Nanobody binding to the C-terminal domain of a ribonuclease J protein

The surface covered by the nanobody was a stretch of β-sheet, largely hydrophobic with a few charged side chains, on a ribonuclease J C-terminal domain-containing protein from the Parcubacteria group. All structures and binding outcomes described here were computed, and none was measured.

Target sequence: MVDGLGIGDVGEVVLRDRHMLARDGMFVIVVVIDRKTGQVKGSPDIISRGFVYLRESKELLRDTRRKVIEIVNRAASSGGTVNWSYIKDEIRNKIGQFLYTKTKRRPIILPVIIEV

Starting nanobody: QVQLVESGGGLVQAGGSLRLSCAASGFTSDLYIMHWYRQAPGKEREWVAAIVMHINRKHYADSVKGRFTISRDNAKNTVYLQMNSLKPEDTAVYYCNVQLFDVSDGSKNYWGQGTQVTVSA

In silico complex, binder last:
Amino acid sequence: MVDGLGIGDVGEVVLRDRHMLARDGMFVIVVVIDRKTGQVKGSPDIISRGFVYLRESKELLRDTRRKVIEIVNRAASSGGTVNWSYIKDEIRNKIGQFLYTKTKRRPIILPVIIEV
Amino acid sequence: QVQLVESGGGLVQAGGSLRLSCAASGFTSDLYIMHWYRQAPGKEREWVAAIVMHINRKHYADSVKGRFTISRDNAKNTVYLQMNSLKPEDTAVYYCNVQLFDVSDGSKNYWGQGTQVTVSA
Repeated sequence: MVDGLGIGDVGEVVLRDRHMLARDGMFVIVVVIDRKTGQVKGSPDIISRGFVYLRESKELLRDTRRKVIEIVNRAASSGGTVNWSYIKDEIRNKIGQFLYTKTKRRPIILPVIIEV
Repeated sequence: QVQLVESGGGLVQAGGSLRLSCAASGFTSDLYIMHWYRQAPGKEREWVAAIVMHINRKHYADSVKGRFTISRDNAKNTVYLQMNSLKPEDTAVYYCNVQLFDVSDGSKNYWGQGTQVTVSA
């Protein structure tokens, strides 16, 4: 069974082609959080640049917003002091993997938290 | 280089209105968030409002919601804060902030020098 060489060769060609798209774009994710409860207020804003797939998929955006809400609210429900650096890392990691699974793109994820 | 210039501050009686302007220049990114902050004497800087420029999404602090409106001039690179029903507790220096996003550098914040708003009883 030979899949390392084939995967590597195809992977490099794909990566080299996507290197001109090397920044698979950028996702800025703005989350407004209630200071008293730590819960997300409203719906997260998603702003993208250079993420070609996203323009056509409202379902992907909706699912992404839902997952962001779940990540933040779960962290707030864990009890102790909320670590925003940890929350941002969780958003980057989980949303990055979700988008890769759905699109095979790896945009830069930039979480922004606004406490109100 | 990024420059932000606030204007429109002044003295106003409680219940009055003011419109603040923030003229932004010196960057080419179209992916950014404009914020208004304020700082009363002896207090920490407080976030007031934001507009997410690409999607024109607006956010407000609870203390100003319903009274303040953030907006933009499509013909100019200028953001406004319309402040209605002003109260003495709105007295502060108001700062414009731009949060720029860059693939290589994450996000960076740039600040104006501020404009004074004074609301008399």

Residues are numbered sequentially along each chain, not by an antibody scheme. At the start, binder Leu31 in CDR1, with Phe101 and Val103 in CDR3, covered a patch around target Met26, Val28 and Leu110. CDR2 lay over target Asp45 and Ile47, and framework Trp47 rested on target Ile114 and Val116. Each round was compared with the baseline, the best design up to that point.

Round 1 introduced Ile55Thr/Arg57Phe/Gly106Asn and ranked lower than the starting design. In CDR2, Thr55 exchanged contact with target Ile47 for a hydrogen bond to target Asp45, while Phe57 could not keep the arginine's salt bridge to that aspartate. Asn106 found no steady partner, the pose shifted, and binder His59 lost its hydrogen bond to Asp45. The new bond apparently did not repay these losses.

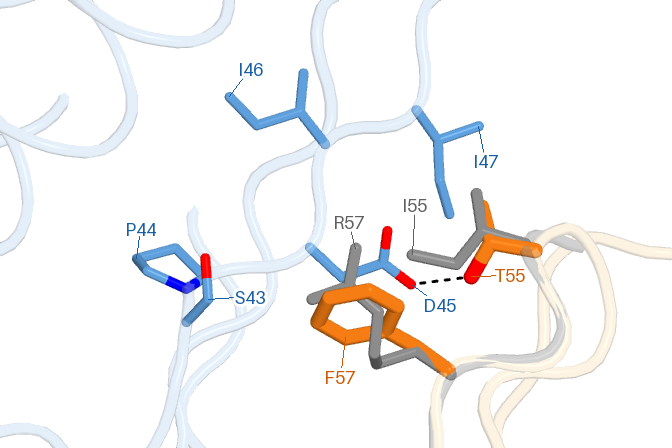
Ile55Thr/Arg57Phe near target Asp45 and Ile47, with the old binder laid onto the new pose, old side chains in gray, new ones in orange and target residues in blue. These views use one predicted model apiece and draw its polar contacts as dashes; only those that persist from model to model count as bonds in the text.

With Asp30Tyr/Ile55Arg, in round 2, predicted affinity was lower. Tyr30 in CDR1 still lay against target Arg49 but gave up the salt bridge. Arg55 paired with target Asp45 and hydrogen-bonded to the Ile46 backbone, yet it left Ile47 and brought positive charge close to target Arg65, which may have offset the gain.

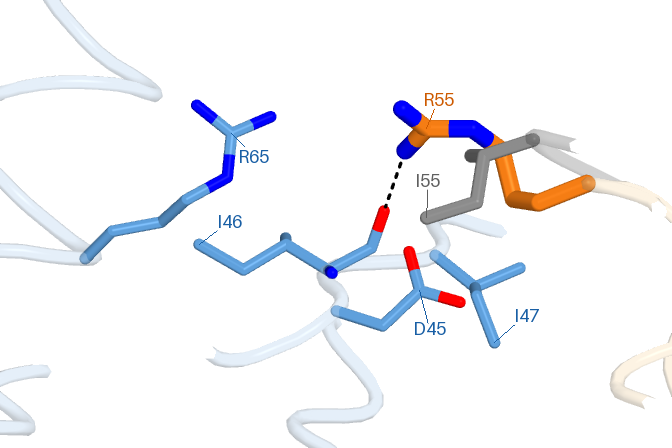
Ile55Arg among target Asp45, Ile46, Ile47 and Arg65.

In round 3, Val52Ile/His54Glu came out ahead in the prediction and became the baseline. The larger Ile52 kept the valine's contact with target Ile47 and also reached Val30 and Asp45. Glu54 stayed against Ile47 while adding a salt bridge to target Arg49. Fuller packing and charge pairing were both plausible contributors.

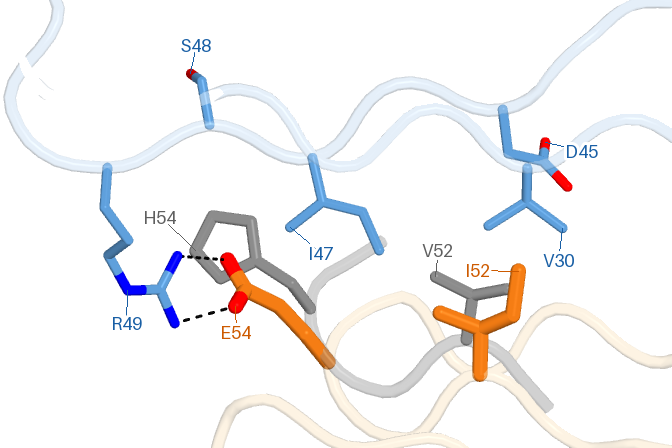
Val52Ile/His54Glu with target Val30, Asp45, Ile47 and Arg49.

Ala50Leu/Glu54Met/Arg57His ranked lower in round 4. Leu50 made closer contact with target Ile114, but Met54 lost the salt bridge to target Arg49, and His57 held target Asp45 by a hydrogen bond in place of a salt bridge. The pose shifted, and the added hydrophobic contact seemed a poor exchange for these charge pairs.

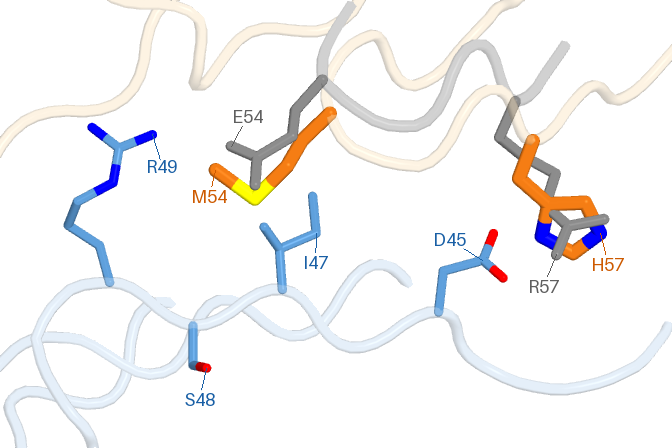
Glu54Met/Arg57His beside target Asp45, Ile47 and Arg49.

Round 5, Ile52His/Phe101Leu, fell far behind in the prediction. His52 kept the isoleucine's neighbors and hydrogen-bonded to target Asp45. Leu101 retained target Val112 but no longer reached Val28 or Leu110, and the binder moved. Either losing the broad aromatic ring or placing a polar one against hydrophobic residues could have been responsible.

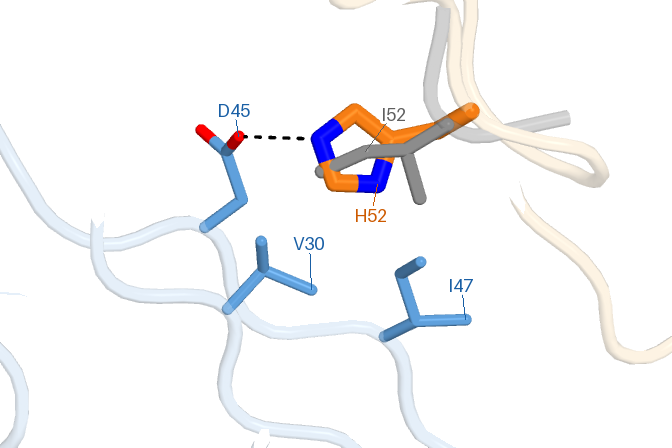
Ile52His with target Val30, Asp45 and Ile47, the old binder laid onto the new pose.

The changes of round 6, Ile33Leu/Arg57Glu, lowered predicted affinity. Binder residue 33 moved from target Val112 to Val30. The likelier cost was at position 57, where attraction to target Asp45 gave way to neighboring negative charges.

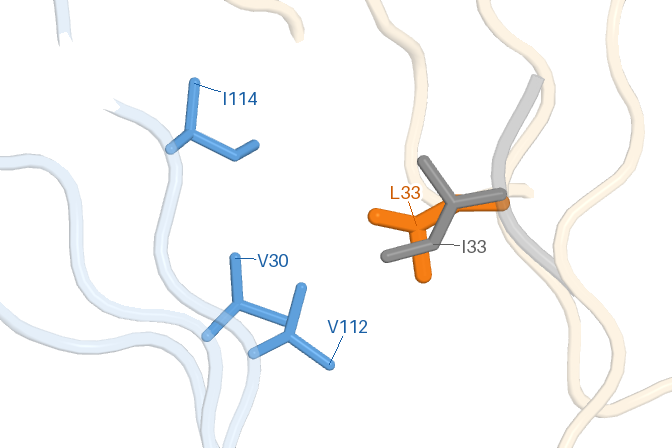
Ile33Leu near target Val30, Val112 and Ile114.

Round 7 placed Gln99Glu/Val103Met/Ser104Phe in CDR3, ranked higher and supplied the next baseline. Glu99 sat more closely against target Val112. Met103 kept target Met26 and traded Leu21 and Ile108 for Gly25, while Phe104 brushed target Arg18 and His19, where serine had lacked a steady partner. These adjustments apparently outweighed the loss of binder Ile52's contact with target Ile47 and of the His59 hydrogen bond, though no single change could be credited.

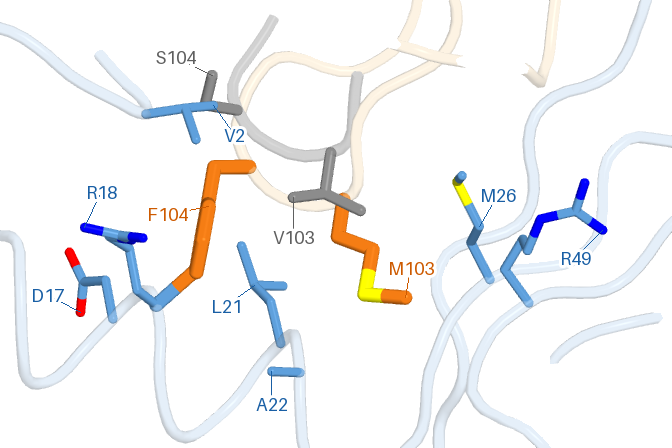
Val103Met/Ser104Phe with target Arg18, Leu21, Ala22 and Met26.

For Ile55Tyr/Arg57Ser/Phe104Gln, in round 8, predicted affinity was much lower. Tyr55 lay against target Ile46 and Ile47 and bonded to the former's backbone, while Gln104 only grazed target Arg18. Ser57 hydrogen-bonded to target Asp45 but could not balance its charge, which again suggested a role for the arginine.

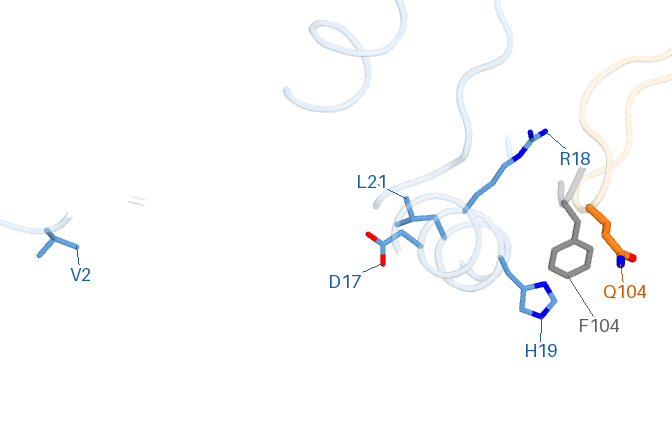
Phe104Gln near target Asp17, Arg18 and His19.

Round 9, Leu100Ile/Asp105Thr, ranked about level with the baseline and was not retained. Neither CDR3 position made steady contact with the target before or after, consistent with the indifferent result.

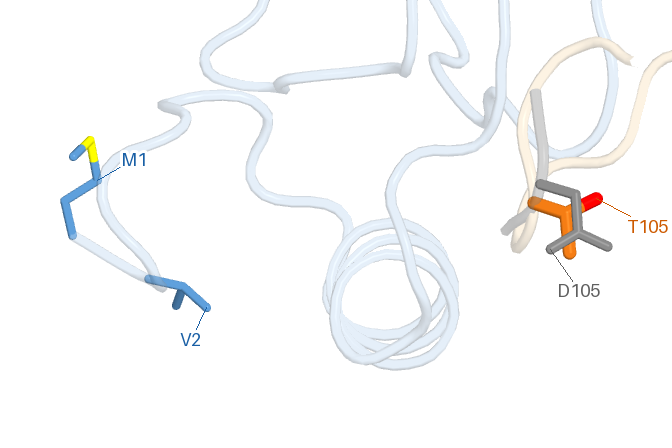
Asp105Thr with target Met1 and Val2.

Ile52Leu/Ile55Asn/Gly106Ile ranked far lower in round 10. Leu52 added contact with target Ile47, Asn55 largely withdrew from target Asp45, and Ile106, like the glycine, only skimmed target Leu110. Binder Phe101 also lost contact with target Met26. These modest differences did not readily explain so large a drop.

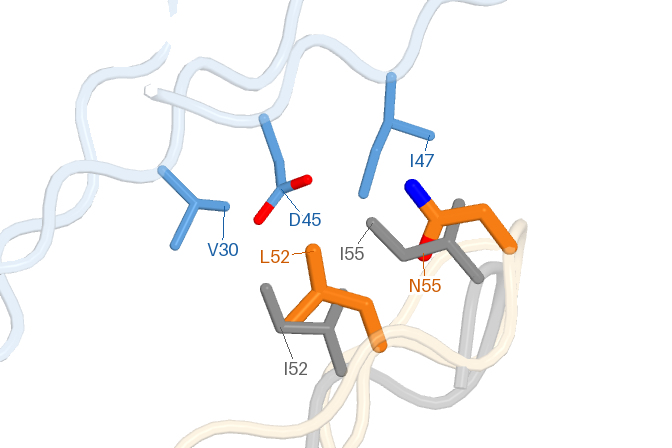
Ile52Leu/Ile55Asn beside target Val30, Asp45 and Ile47.

In round 11, Ser29Phe/Leu31Val/Asp105Thr left predicted affinity essentially unchanged, and the baseline stood. The shorter Val31 kept target Met26 and Ile47 and exchanged Val28 for Arg49, seemingly an even trade. Binder positions 29 and 105 remained without steady partners.

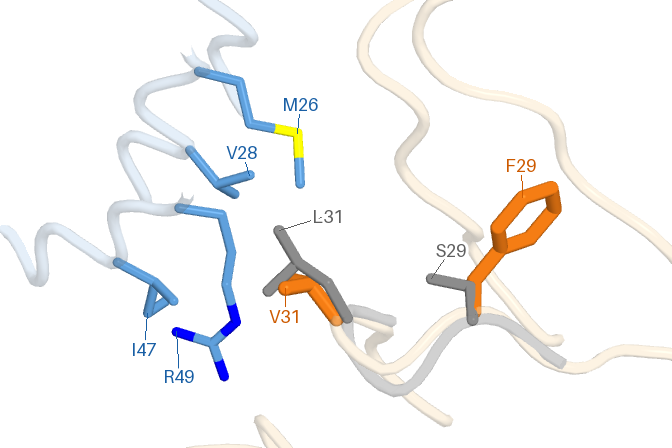
Ser29Phe/Leu31Val with target Met26, Val28, Ile47 and Arg49.

Round 12 combined Ala50Pro/Ile52Ser/Asp105Leu and came out far behind in the prediction. The small, polar Ser52 lost target Val30 and Asp45 and scarcely reached Ile47, probably leaving the interface underfilled. Pro50 gave up a slight contact with target Ile114 and may have strained the binder's backbone, while Leu105 stayed disengaged.

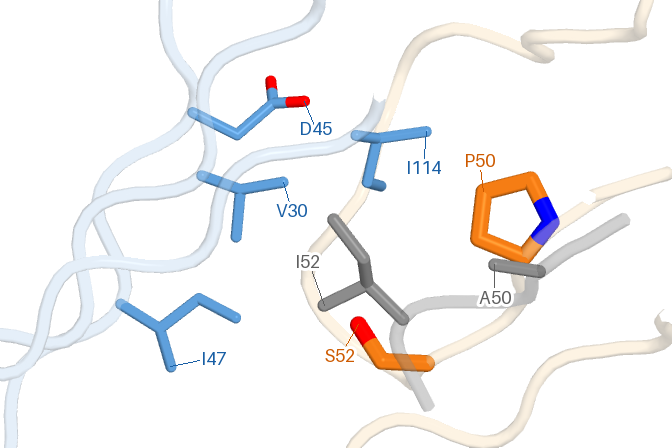
Ala50Pro/Ile52Ser near target Val30, Asp45, Ile47 and Ile114.

His35Asn/Gly106Pro, in round 13, ranked lower. Binder position 35 had no steady contact in either design, and position 106 stayed at the edge of target Leu110. Elsewhere, binder Leu31 left target Val28 and binder Glu99 left target Val112, suggesting an indirect effect on loop shape.

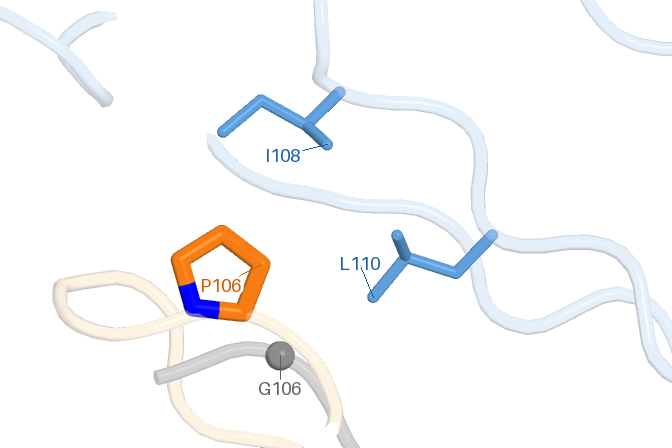
Gly106Pro beside target Ile108 and Leu110.

Round 14, Ile55Glu/Ser107Gln, gave a lower predicted affinity. Gln107, replacing a serine that grazed target Leu110, hydrogen-bonded to the backbone of target Pro111, and Glu55 moved from target Asp45 to Ile47. The contacts mostly increased and did not explain the result, although a carboxylate near Asp45 may have been unfavorable.

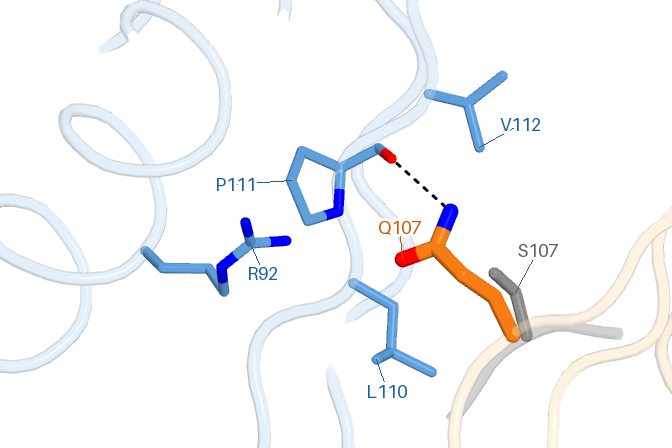
Ser107Gln with target Leu110, Pro111 and Val112.

Leu31Val/Asn56Asp/Ser107Ala ranked higher in round 15 and was carried forward. Val31 again exchanged target Val28 for Arg49, position 56 still had no steady partner, and Ala107 kept the serine's light contact with target Leu110. Because Val31 had also appeared in the neutral round 11, the other changes may have mattered, but the contacts revealed no clear cause.

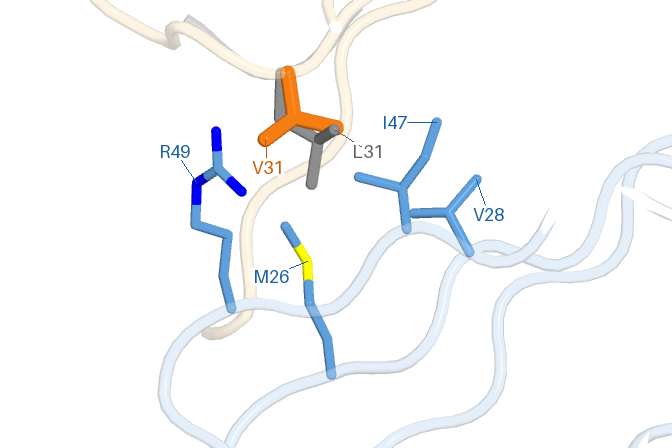
Leu31Val among target Met26, Val28, Ile47 and Arg49.

In round 16, Ile52Leu/Glu99Ile/Phe101Trp ranked far below this new baseline. Trp101 met the same residues as the phenylalanine, Leu52 added target Ile47, and Ile99 drew back from target Val112. The pose shifted, and binder Met103 lost target Gly25 and Met26. The bulkier ring or the altered branching at position 52 may have disturbed the fit.

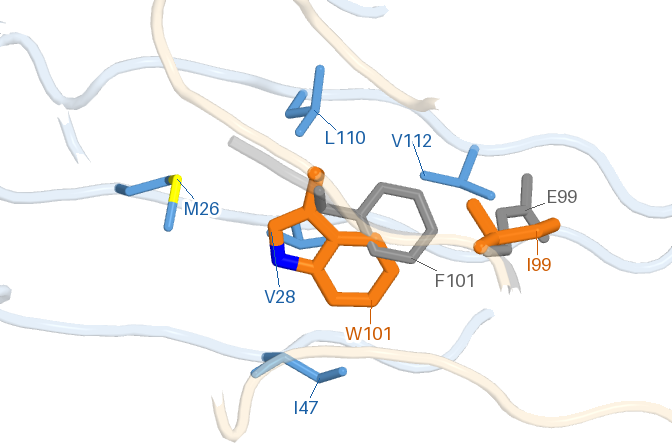
Glu99Ile/Phe101Trp with target Met26, Val28, Leu110 and Val112, the old binder laid onto the new pose.

With Arg57Trp/Asp102Glu/Phe104Tyr, round 17 was far behind in the prediction. Tyr104 rested on target Ala22, as Phe104 did in this baseline, and binder position 102 remained marginal. The clearest difference, and so the likeliest cause, was that Trp57 replaced the salt bridge to target Asp45 with packing and a hydrogen bond.

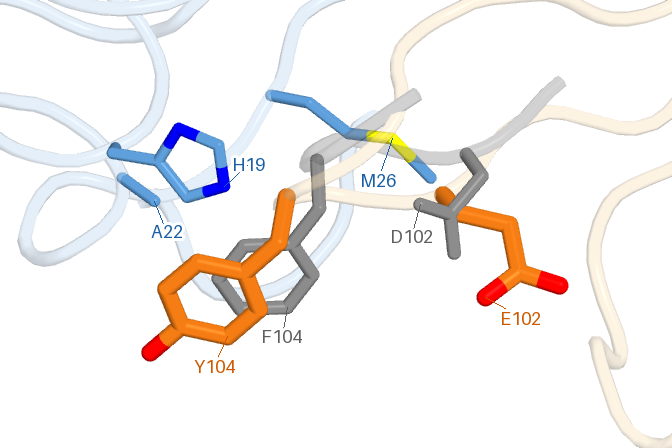
Asp102Glu/Phe104Tyr near target His19, Ala22 and Met26.

Round 18 introduced Asp30Trp/Phe101Tyr/Phe104Glu, and predicted affinity was much lower. Trp30 forfeited the salt bridge to target Arg49, and Glu104 left target Ala22. In a shifted pose, Tyr101 kept target Val112 but lost Met26, Val28 and Leu110, perhaps because its hydroxyl suited that nonpolar patch poorly.

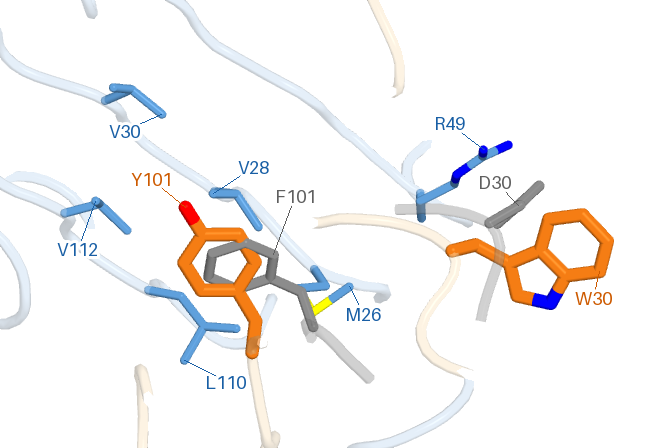
Asp30Trp/Phe101Tyr with target Met26, Val28, Arg49, Leu110 and Val112.

The best design overall was that of round 15, which accumulated Leu31Val/Val52Ile/His54Glu/Asn56Asp/Gln99Glu/Val103Met/Ser104Phe/Ser107Ala. It ranked far higher than the start, and its interface was predicted with confidence.

Final nanobody: QVQLVESGGGLVQAGGSLRLSCAASGFTSDVYIMHWYRQAPGKEREWVAAIIMEIDRKHYADSVKGRFTISRDNAKNTVYLQMNSLKPEDTAVYYCNVELFDMFDGAKNYWGQGTQVTVSA

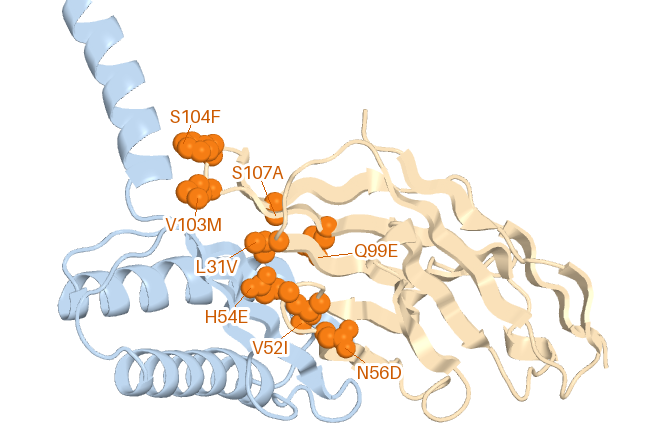
The final complex, with the target in pale blue, the binder in pale orange and side chains that differ from the start as orange spheres.

Taken together, the predictions favored a closely fitted hydrophobic center bordered by complementary charges, although changes were always made in groups and individual roles remain inferences. The center called for phenylalanine at binder position 101, over target Met26, Val28, Leu110 and Val112, and isoleucine at 52, against target Val30. Binder Val31, Ile33, Trp47, Ile55, Met103 and Phe104 extended the nonpolar cover. At the border, the favored arrangement set acidic side chains at binder positions 30 and 54 against target Arg49, and arginine at 57 against target Asp45.

Designs that gave up any of these salt bridges ranked lower, even when a hydrogen bond took its place, as did those with polar or charged replacements for Ile55 or any tested replacement for Gly106. Every design that replaced Ile52 or Phe101 ranked far lower, including those using close chemical relatives. Binder positions 29, 100 and 105, which lacked steady contact with the target, appeared to tolerate change but offered no predicted gain.